# A minibinder against holo-[acyl-carrier-protein] synthase

Target, from a Thermoprotei archaeon: MIVGIGVDVEEIERFRCMKAGVRRRVLRRILTKEELDYCMRFRDPWPHVTARFCAKEALVKALGLERGVAAVKRWREVEVRGNPPRIRLRGNLLRLTLNLNVTSIYLSLSHSKHVAIAVVVLEAA

Starting binder, 65 residues: SFSLSLSISTKDPEEIKKQIEEFAKEFKEKFGGLSKEVEELLEKFEEFLAKKIKEYIEELKKKEN

Here is the predicted structure of the unmutated complex.
């Protein structure tokens, strides 16, 4: 049964137009090494970076977590991997999903020229 | 930036169906027309939700009998 849905939309310019020093620190806080390496293989990495940020935000919101309570510290506990992209959890978010009996995490990503979007659906037994 | 979320704590099948349908409508209203790629994602998501609602209702009908 569906127990949570989250959707997040972000402007790609948010990341593209950051000053390089600040951006490097922000990306290391949000993305795992594997995610960053994957995104930087593209000629234009910023749609892919933004979509992964959206996925992490959508996942946290699908869990019903308040923005200021957990999201900032937990971005790297959510990793987008594979083709098609899937969410892998670790740490406190993994523990929370196990306690909620979440059996499936569905992820869809897309982007246009200007925005990226992620949809996350949580299903429990 | 904009977000939309739904948490479902009820087990009433008609309330779950209503909440998911309202969420899908709000999703379409807010994100429809952003791009061809986003419209395609919206269509796939609506199909997925319809399938899950149907499966859930069928499961509950079996429990009633």
């Amino acid at each position: 049964m569906i127990v949570g849905i989250g959707v997040d939309v972000e402007e790609i310019e948010r990341f593209r137009c950051m000053k390089a020093g600040v951006r490097r620190r922000v990306l290391r806080r949000i993305l795992t090494k594997e995610e960053l390496d994957y995104c930087m293989r593209f000629r234009d990495p910023w749609p892919h970076v933004t979509a992964r940020f959206c996925a992490k935000e959508a996942l946290v919101k699908a869990l019903g977590l308040e923005r200021g309570v957990a999201a900032v510290k937990r971005w790297r506990e959510v990793e987008v991997r594979g083709n098609p992209p899937r969410i892998r959890l670790r740490g406190n978010l993994l523990r929370l999903t196990l306690n909620l009996n979440v059996t499936s995490i569905y992820l869809s990503l897309s982007h246009s020229k200007h925005v990226a979007i992620a949809v996350v659906v949580l299903e429990a037994a | 930036s904009f977000s939309l979320s739904l948490s479902i704590s009820t087990k009433d099948p008609e309330e779950i169906k209503k909440q998911i349908e309202e969420f899908a409508k709000e999703f379409k209203e807010k994100f429809g027309g952003l791009s061809k790629e986003v419209e395609e994602l919206l269509e796939k998501f609506e199909e997925f939700l319809a399938k899950k609602i149907k499966e859930y209702i069928e499961e509950l009908k079996k429990k009633e009998n």

The site was a largely hydrophobic face of the target's β-sheet, including Ile2, Ile5, Val7, Ile117 and Val119, bordered by polar residues. The binder's strand paired with the sheet's edge through backbone hydrogen bonds to target Val3, Ile5, Val7 and Val9, while its two helices covered the face.

All structures and binding effects here were computed, and none of these binders was made or assayed. Each variant introduced mutations into the template, meaning the best binder up to that point.

## The sheet face and its edge

With histidine in place of Phe23 and leucine in place of Phe48, the modelled interface deteriorated sharply. Binder Phe23 had rested on target Ile5 and Val7, and binder Phe48 on target Tyr106 and Val121. The variant could not be placed reliably, so its contacts were unknown. A more polar ring and a smaller side chain may both have covered this greasy surface poorly.

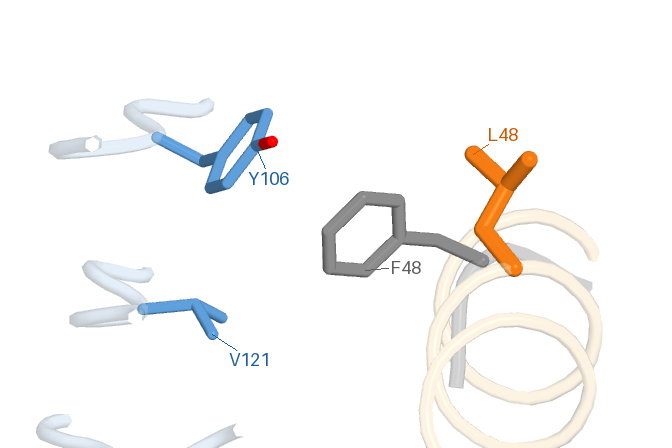
Leucine in place of Phe48 near target Tyr106 and Val121, overlaid on the template's pose, with the old side chain gray, the new one orange and target residues blue. Each close-up shows one of several predicted models, with close polar atoms joined by dashes; the text goes by what most predictions agree on, which may be fewer bonds.

Isoleucine in place of Leu6, together with tyrosine in place of Leu41, was predicted to diminish binding. In the template, Leu6 paired with and packed against target Ile5, while Leu41 lay against target Ser108, Ser110 and Ile117. No dependable binding geometry emerged. Tyrosine may have been too bulky, although the altered branching on the strand could also have mattered.

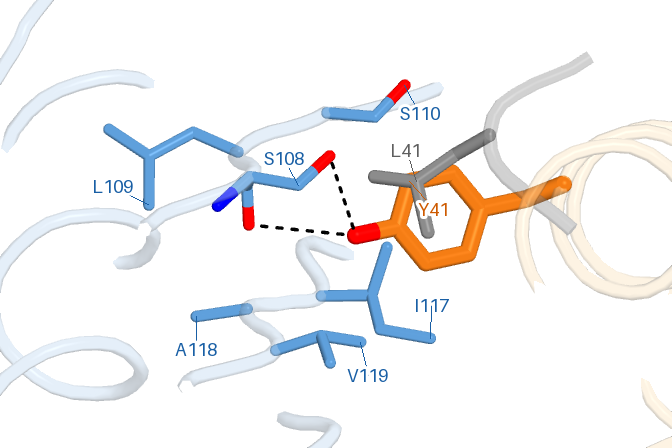
Tyrosine in place of Leu41, with target Ser108, Ser110, Ile117 and Val119.

A variant carrying leucine in place of Ile8 and alanine in place of Phe31 was inferior by the score. Binder Ile8 had touched target Ile2 and Val3, and binder Phe31 had covered target Val7 and Val9. The new pose was uncertain, but losing a strand-favoring β-branched residue and an aromatic ring plausibly loosened both ends of the pairing.

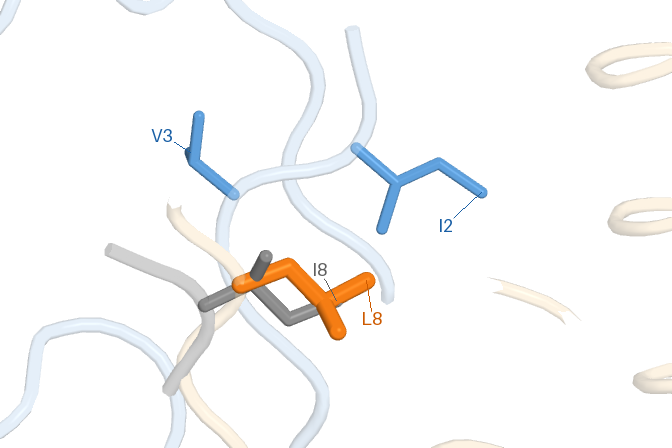
Leucine in place of Ile8 beside target Ile2 and Val3.

Predicted affinity was much lower with alanine in place of Ser1 and leucine in place of both Phe23 and Phe48. Binder Ser1 had leaned on target Glu10, and the two rings on the sheet face. As in the earlier variant that removed both rings, no trustworthy pose was found, suggesting that hydrophobic character alone could not replace their size or shape.

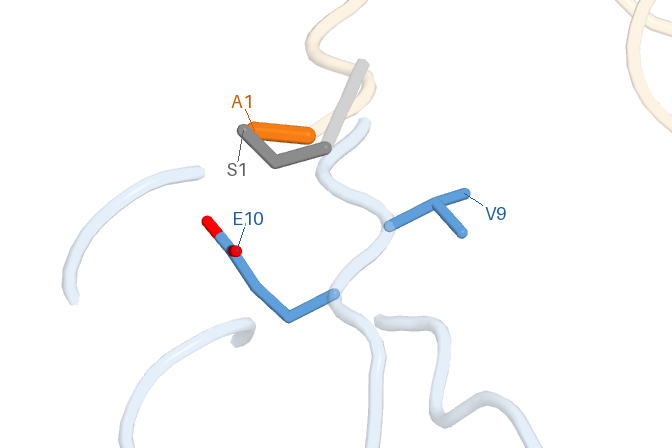
Alanine in place of Ser1 near target Val9 and Glu10, overlaid on the template's pose.

Phenylalanine in place of Leu4 and tyrosine in place of Lys52 were predicted to diminish binding greatly. Binder Leu4 had paired with target Val7 through its backbone. Binder Lys52 had packed against target Ile2 and Tyr106, hydrogen-bonded to that tyrosine and formed a salt bridge with target Glu123. A neutral ring cannot preserve a salt bridge, though with the variant's placement unresolved, neither mutation could be singled out.

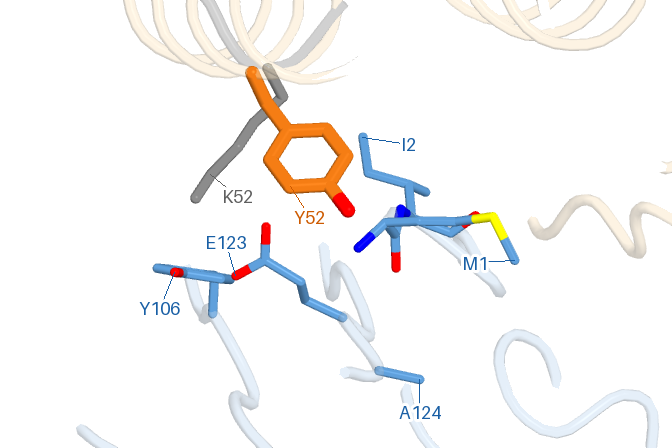
Tyrosine in place of Lys52 near target Ile2, Tyr106 and Glu123, overlaid on the template's pose.

With arginine in place of Phe31 and methionine in place of both Phe45 and Phe48, the modelled interface deteriorated. These rings had covered a stretch of the target that included Ile5, Val7, Val9, Val119 and Val121. The prediction gave no reliable new contacts. A charge beside valines and more flexible packing were both possible costs, and the starting design remained the template.

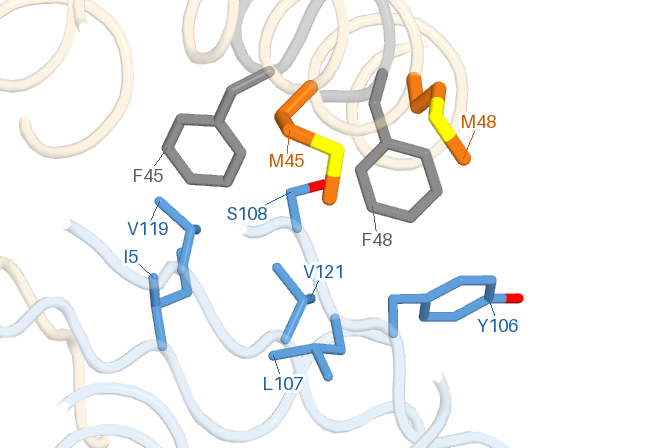
Methionine in place of Phe45 and Phe48 near target Ile5, Tyr106, Val119 and Val121, overlaid on the template's pose.

## The paired strand and the neighboring target helix

Methionine in place of Leu4, arginine in place of Ser7 and alanine in place of Leu42 were together predicted to boost binding, and all were carried forward. Binder Ser7 had only grazed the target, whereas arginine hydrogen-bonded to the backbone of target Ala62 and lay against target Leu63 and Gly64. Exposed carbonyls at a helix end suit a long, positive donor, making arginine a plausible but unproven source of the gain.

Binder Met4 kept the backbone pairing with target Val7, and position 42 had no persistent target contact before or after. Elsewhere, binder Phe2 gained packing against target Val9, and binder Glu37 gained hydrogen bonds to target Ser112 and the backbone of target Lys113.

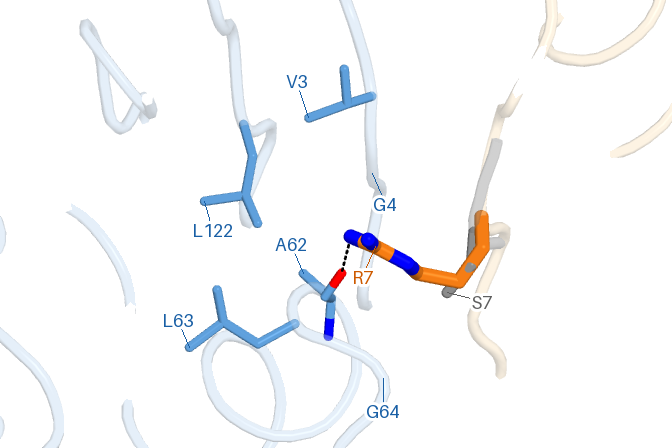
Arginine in place of Ser7, with target Val3, Ala62, Leu63 and Gly64.

The variant with phenylalanine in place of Leu6 and leucine in place of Ile8 was far inferior by the score. Both positions kept their backbone bonds and their packing, against target Ile5 and against target Ile2 and Val3 respectively. Binder Phe2 lost its packing against target Val9, and binder Ser3 traded packing for a hydrogen bond at target Asp8. These modest shifts did not explain so large a drop.

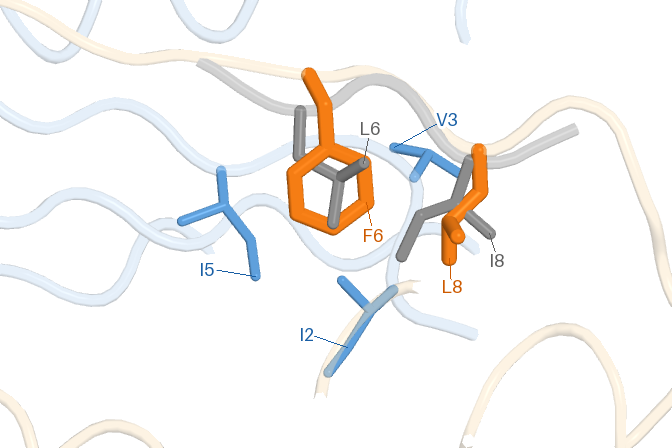
Phenylalanine in place of Leu6 and leucine in place of Ile8, beside target Ile2, Val3 and Ile5.

Leucine in place of Phe2, serine in place of Arg7 and isoleucine in place of Phe23 gave much lower predicted affinity. The replaced side chains had reached, respectively, target Val9, the target helix end around Ala62, and target Ile5 and Val7. The binder no longer settled into a credible pose, perhaps because side chains were shortened at several separate footholds at once.

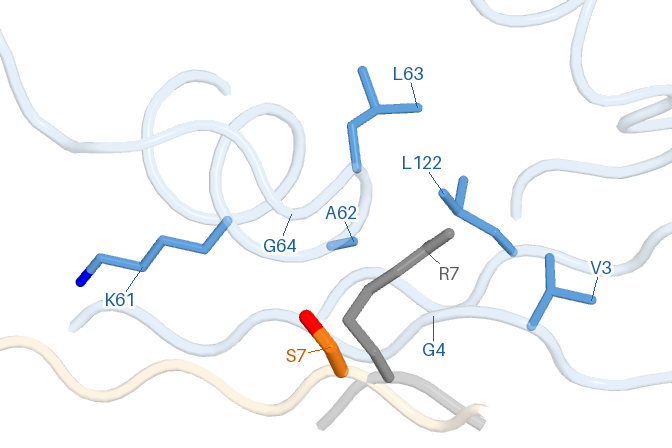
Serine in place of Arg7, with target Lys61, Ala62, Leu63 and Gly64.

With tyrosine in place of Phe2 and alanine in place of Ser5, the modelled interface improved, and this variant became the template. Binder Tyr2 kept the backbone pairing with target Val9 but not the packing, while binder Ala5 touched target Lys61 as serine had. Binder Ser1 gained a hydrogen bond to target Glu10. However, binder Ile8, Phe31 and Glu37 lost contacts with target Ile2, Val9 and Lys113 respectively, so the contacts offered no clear reason for the gain.

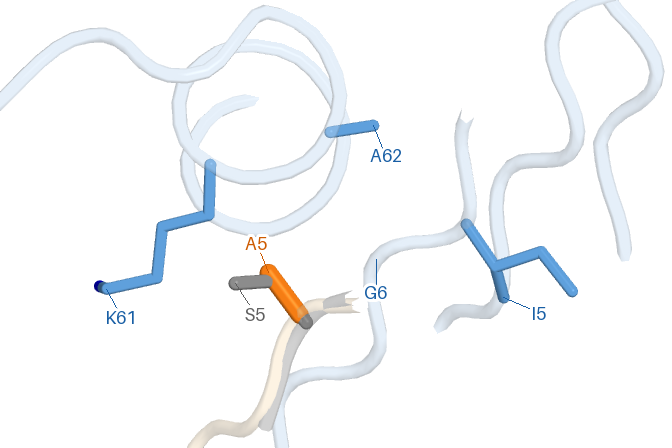
Alanine in place of Ser5, with target Ile5, Gly6, Lys61 and Ala62.

Tyrosine in place of Ile8, alone, was predicted to diminish binding severely. The isoleucine had paired with and packed against target Val3, and with tyrosine the binder's position became uncertain. Both variants with leucine here had also lost ground, albeit alongside other mutations, so the position appeared to prefer a compact β-branched side chain.

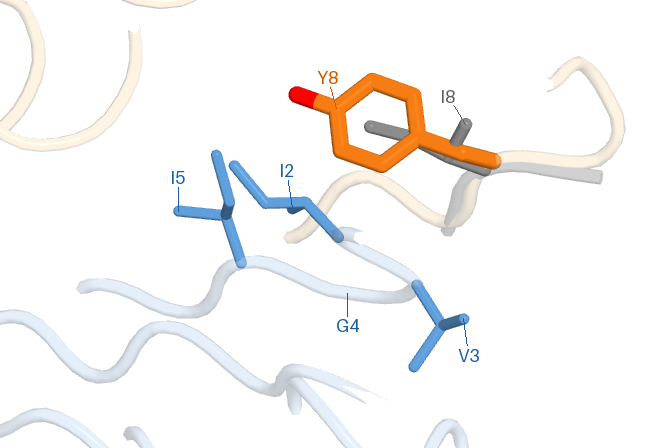
Tyrosine in place of Ile8 beside target Ile2, Val3, Gly4 and Ile5.

## The binder's helices and the rim of the site

Predicted affinity was higher with arginine in place of Glu59, a single mutation that was kept. The glutamate had sat close to the like charge of target Glu123. Arginine formed a salt bridge with that residue and a hydrogen bond to target Tyr106, and binder Ile8 regained contact with target Ile2. Turning repulsion into attraction was the likeliest explanation.

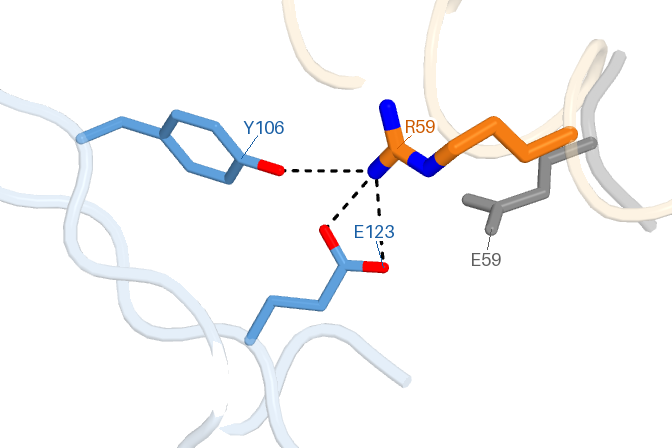
Arginine in place of Glu59, with target Tyr106 and Glu123.

Glycine in place of Ser1 and alanine in place of Phe45 made a variant that was superior by the score, and both entered the template. Glycine gave up the hydrogen bond to target Glu10. Binder Phe45 had rested on target Val7 and Val119, whereas alanine merely brushed target Ile117 and Val119. Meanwhile, binder Leu49 gained contact with target Val119, and binder Phe31 returned to target Val9. Removing the ring may have let its neighbors settle, although neither mutation was tried alone.

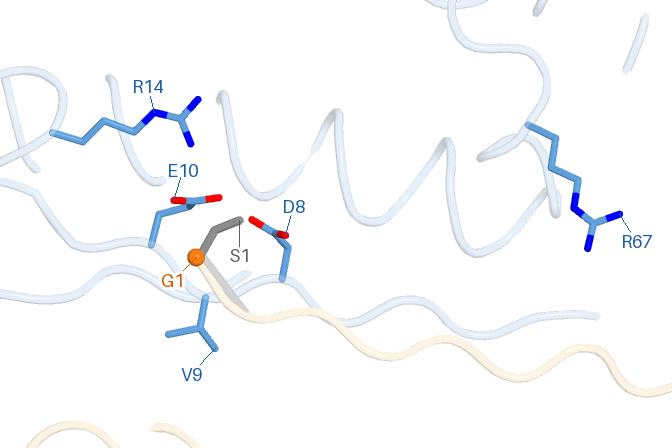
Glycine in place of Ser1, with target Asp8, Val9 and Glu10.

Threonine in place of Ser3 and asparagine in place of Leu41 lowered predicted affinity. Binder Thr3 still touched target Asp8 and gained a hydrogen bond to the backbone of target Val7, but lost serine's contacts with target Lys61. Binder Leu41 had nestled among target Ser110, His111, Val115 and Ile117. Asparagine retained only the last of this packing and hydrogen-bonded to target Ser110 and Ser112. The new bonds may not have repaid the lost contacts and the cost of stripping water from an amide.

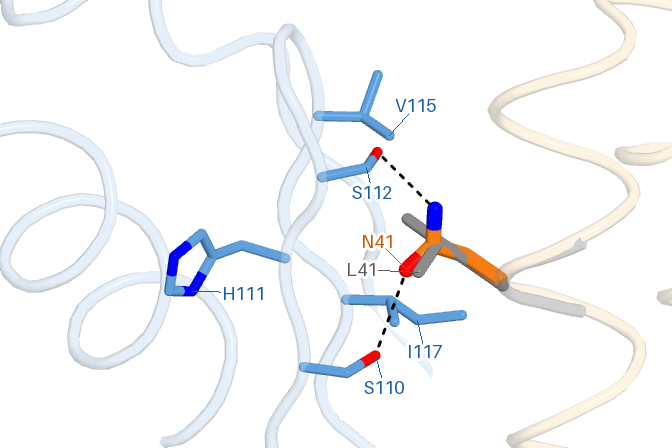
Asparagine in place of Leu41, with target Ser110, Ser112, Val115 and Ile117.

Valine in place of Ile20 and lysine in place of Glu64 left predicted affinity essentially unchanged, and neither was kept. The shorter valine still reached target Ile5 but lost target Ile2, which binder Ile16 picked up, possibly compensating. Binder Arg7 added a hydrogen bond to the backbone of target Val3. Binder position 64 made no lasting target contact with either charge.

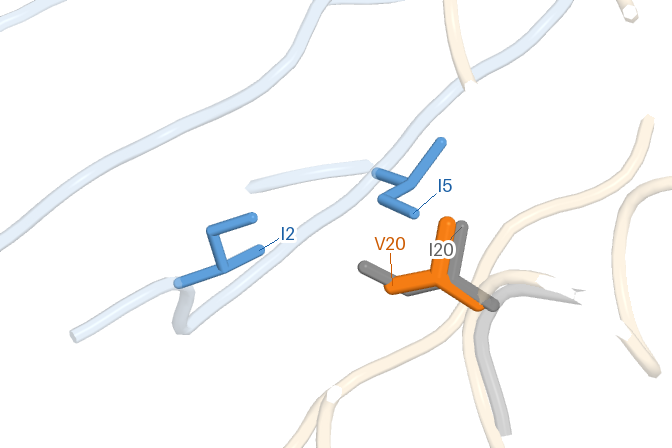
Valine in place of Ile20 beside target Ile2 and Ile5.

With methionine in place of Phe23 and phenylalanine in place of Leu41, the modelled interface deteriorated badly. No reliable pose remained to compare with the template's. Losing the ring over target Ile5 and Val7, crowding the patch around target Val115 and Ile117, or both could have been responsible.

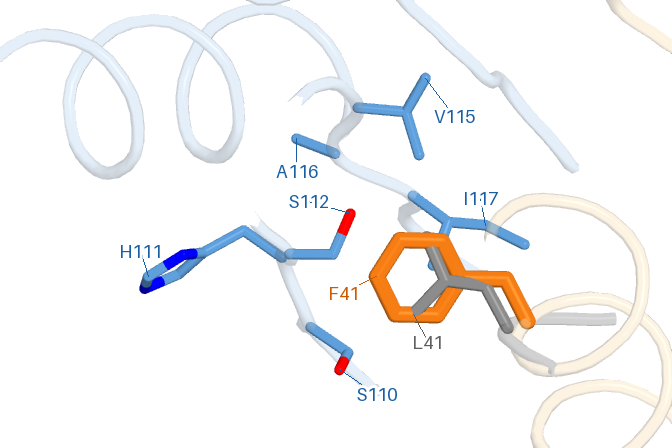
Phenylalanine in place of Leu41, with target Ser110, His111, Val115 and Ile117.

## The whole interface

The best design was the variant that introduced Gly1 and Ala45, and it also carried Tyr2, Met4, Ala5, Arg7, Ala42 and Arg59. It was far superior to the starting binder by the score, and its interface was predicted with confidence.

Final binder: GYSMALRISTKDPEEIKKQIEEFAKEFKEKFGGLSKEVEELAEKAEEFLAKKIKEYIERLKKKEN

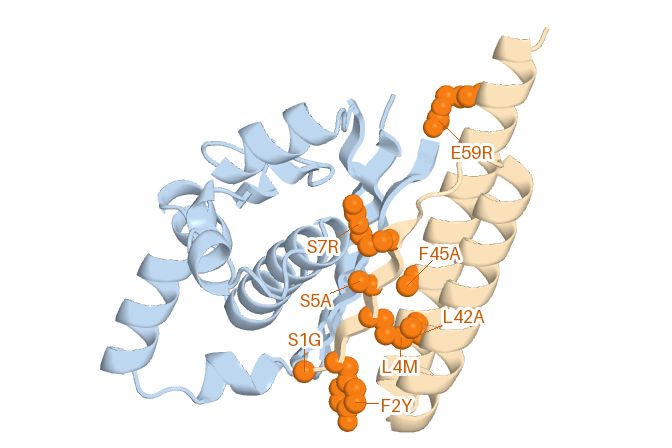
The final complex, with the target pale blue, the binder pale orange and side chains that differ from the start as orange spheres.

The predictions favored a binder strand paired through positions 2, 4, 6 and 8 with target Val9, Val7, Ile5 and Val3, with isoleucine at position 8. Over the sheet, they favored hydrophobic cover from binder Phe23, Phe31 and Phe48, and a medium-sized aliphatic residue at 41. Every variant altering one of those four fared worse, though always with accompanying mutations. Binder position 45 did not need its ring.

At the rim, the predictions favored arginine at binder position 59, facing target Glu123, and, with less direct evidence, arginine at 7, reaching the backbone of target Ala62. They argued most directly against tyrosine at binder position 8 and a negative charge at 59, and more tentatively against leucine at 8, aromatic or polar residues at 41, and giving up the rings at 23, 31 and 48.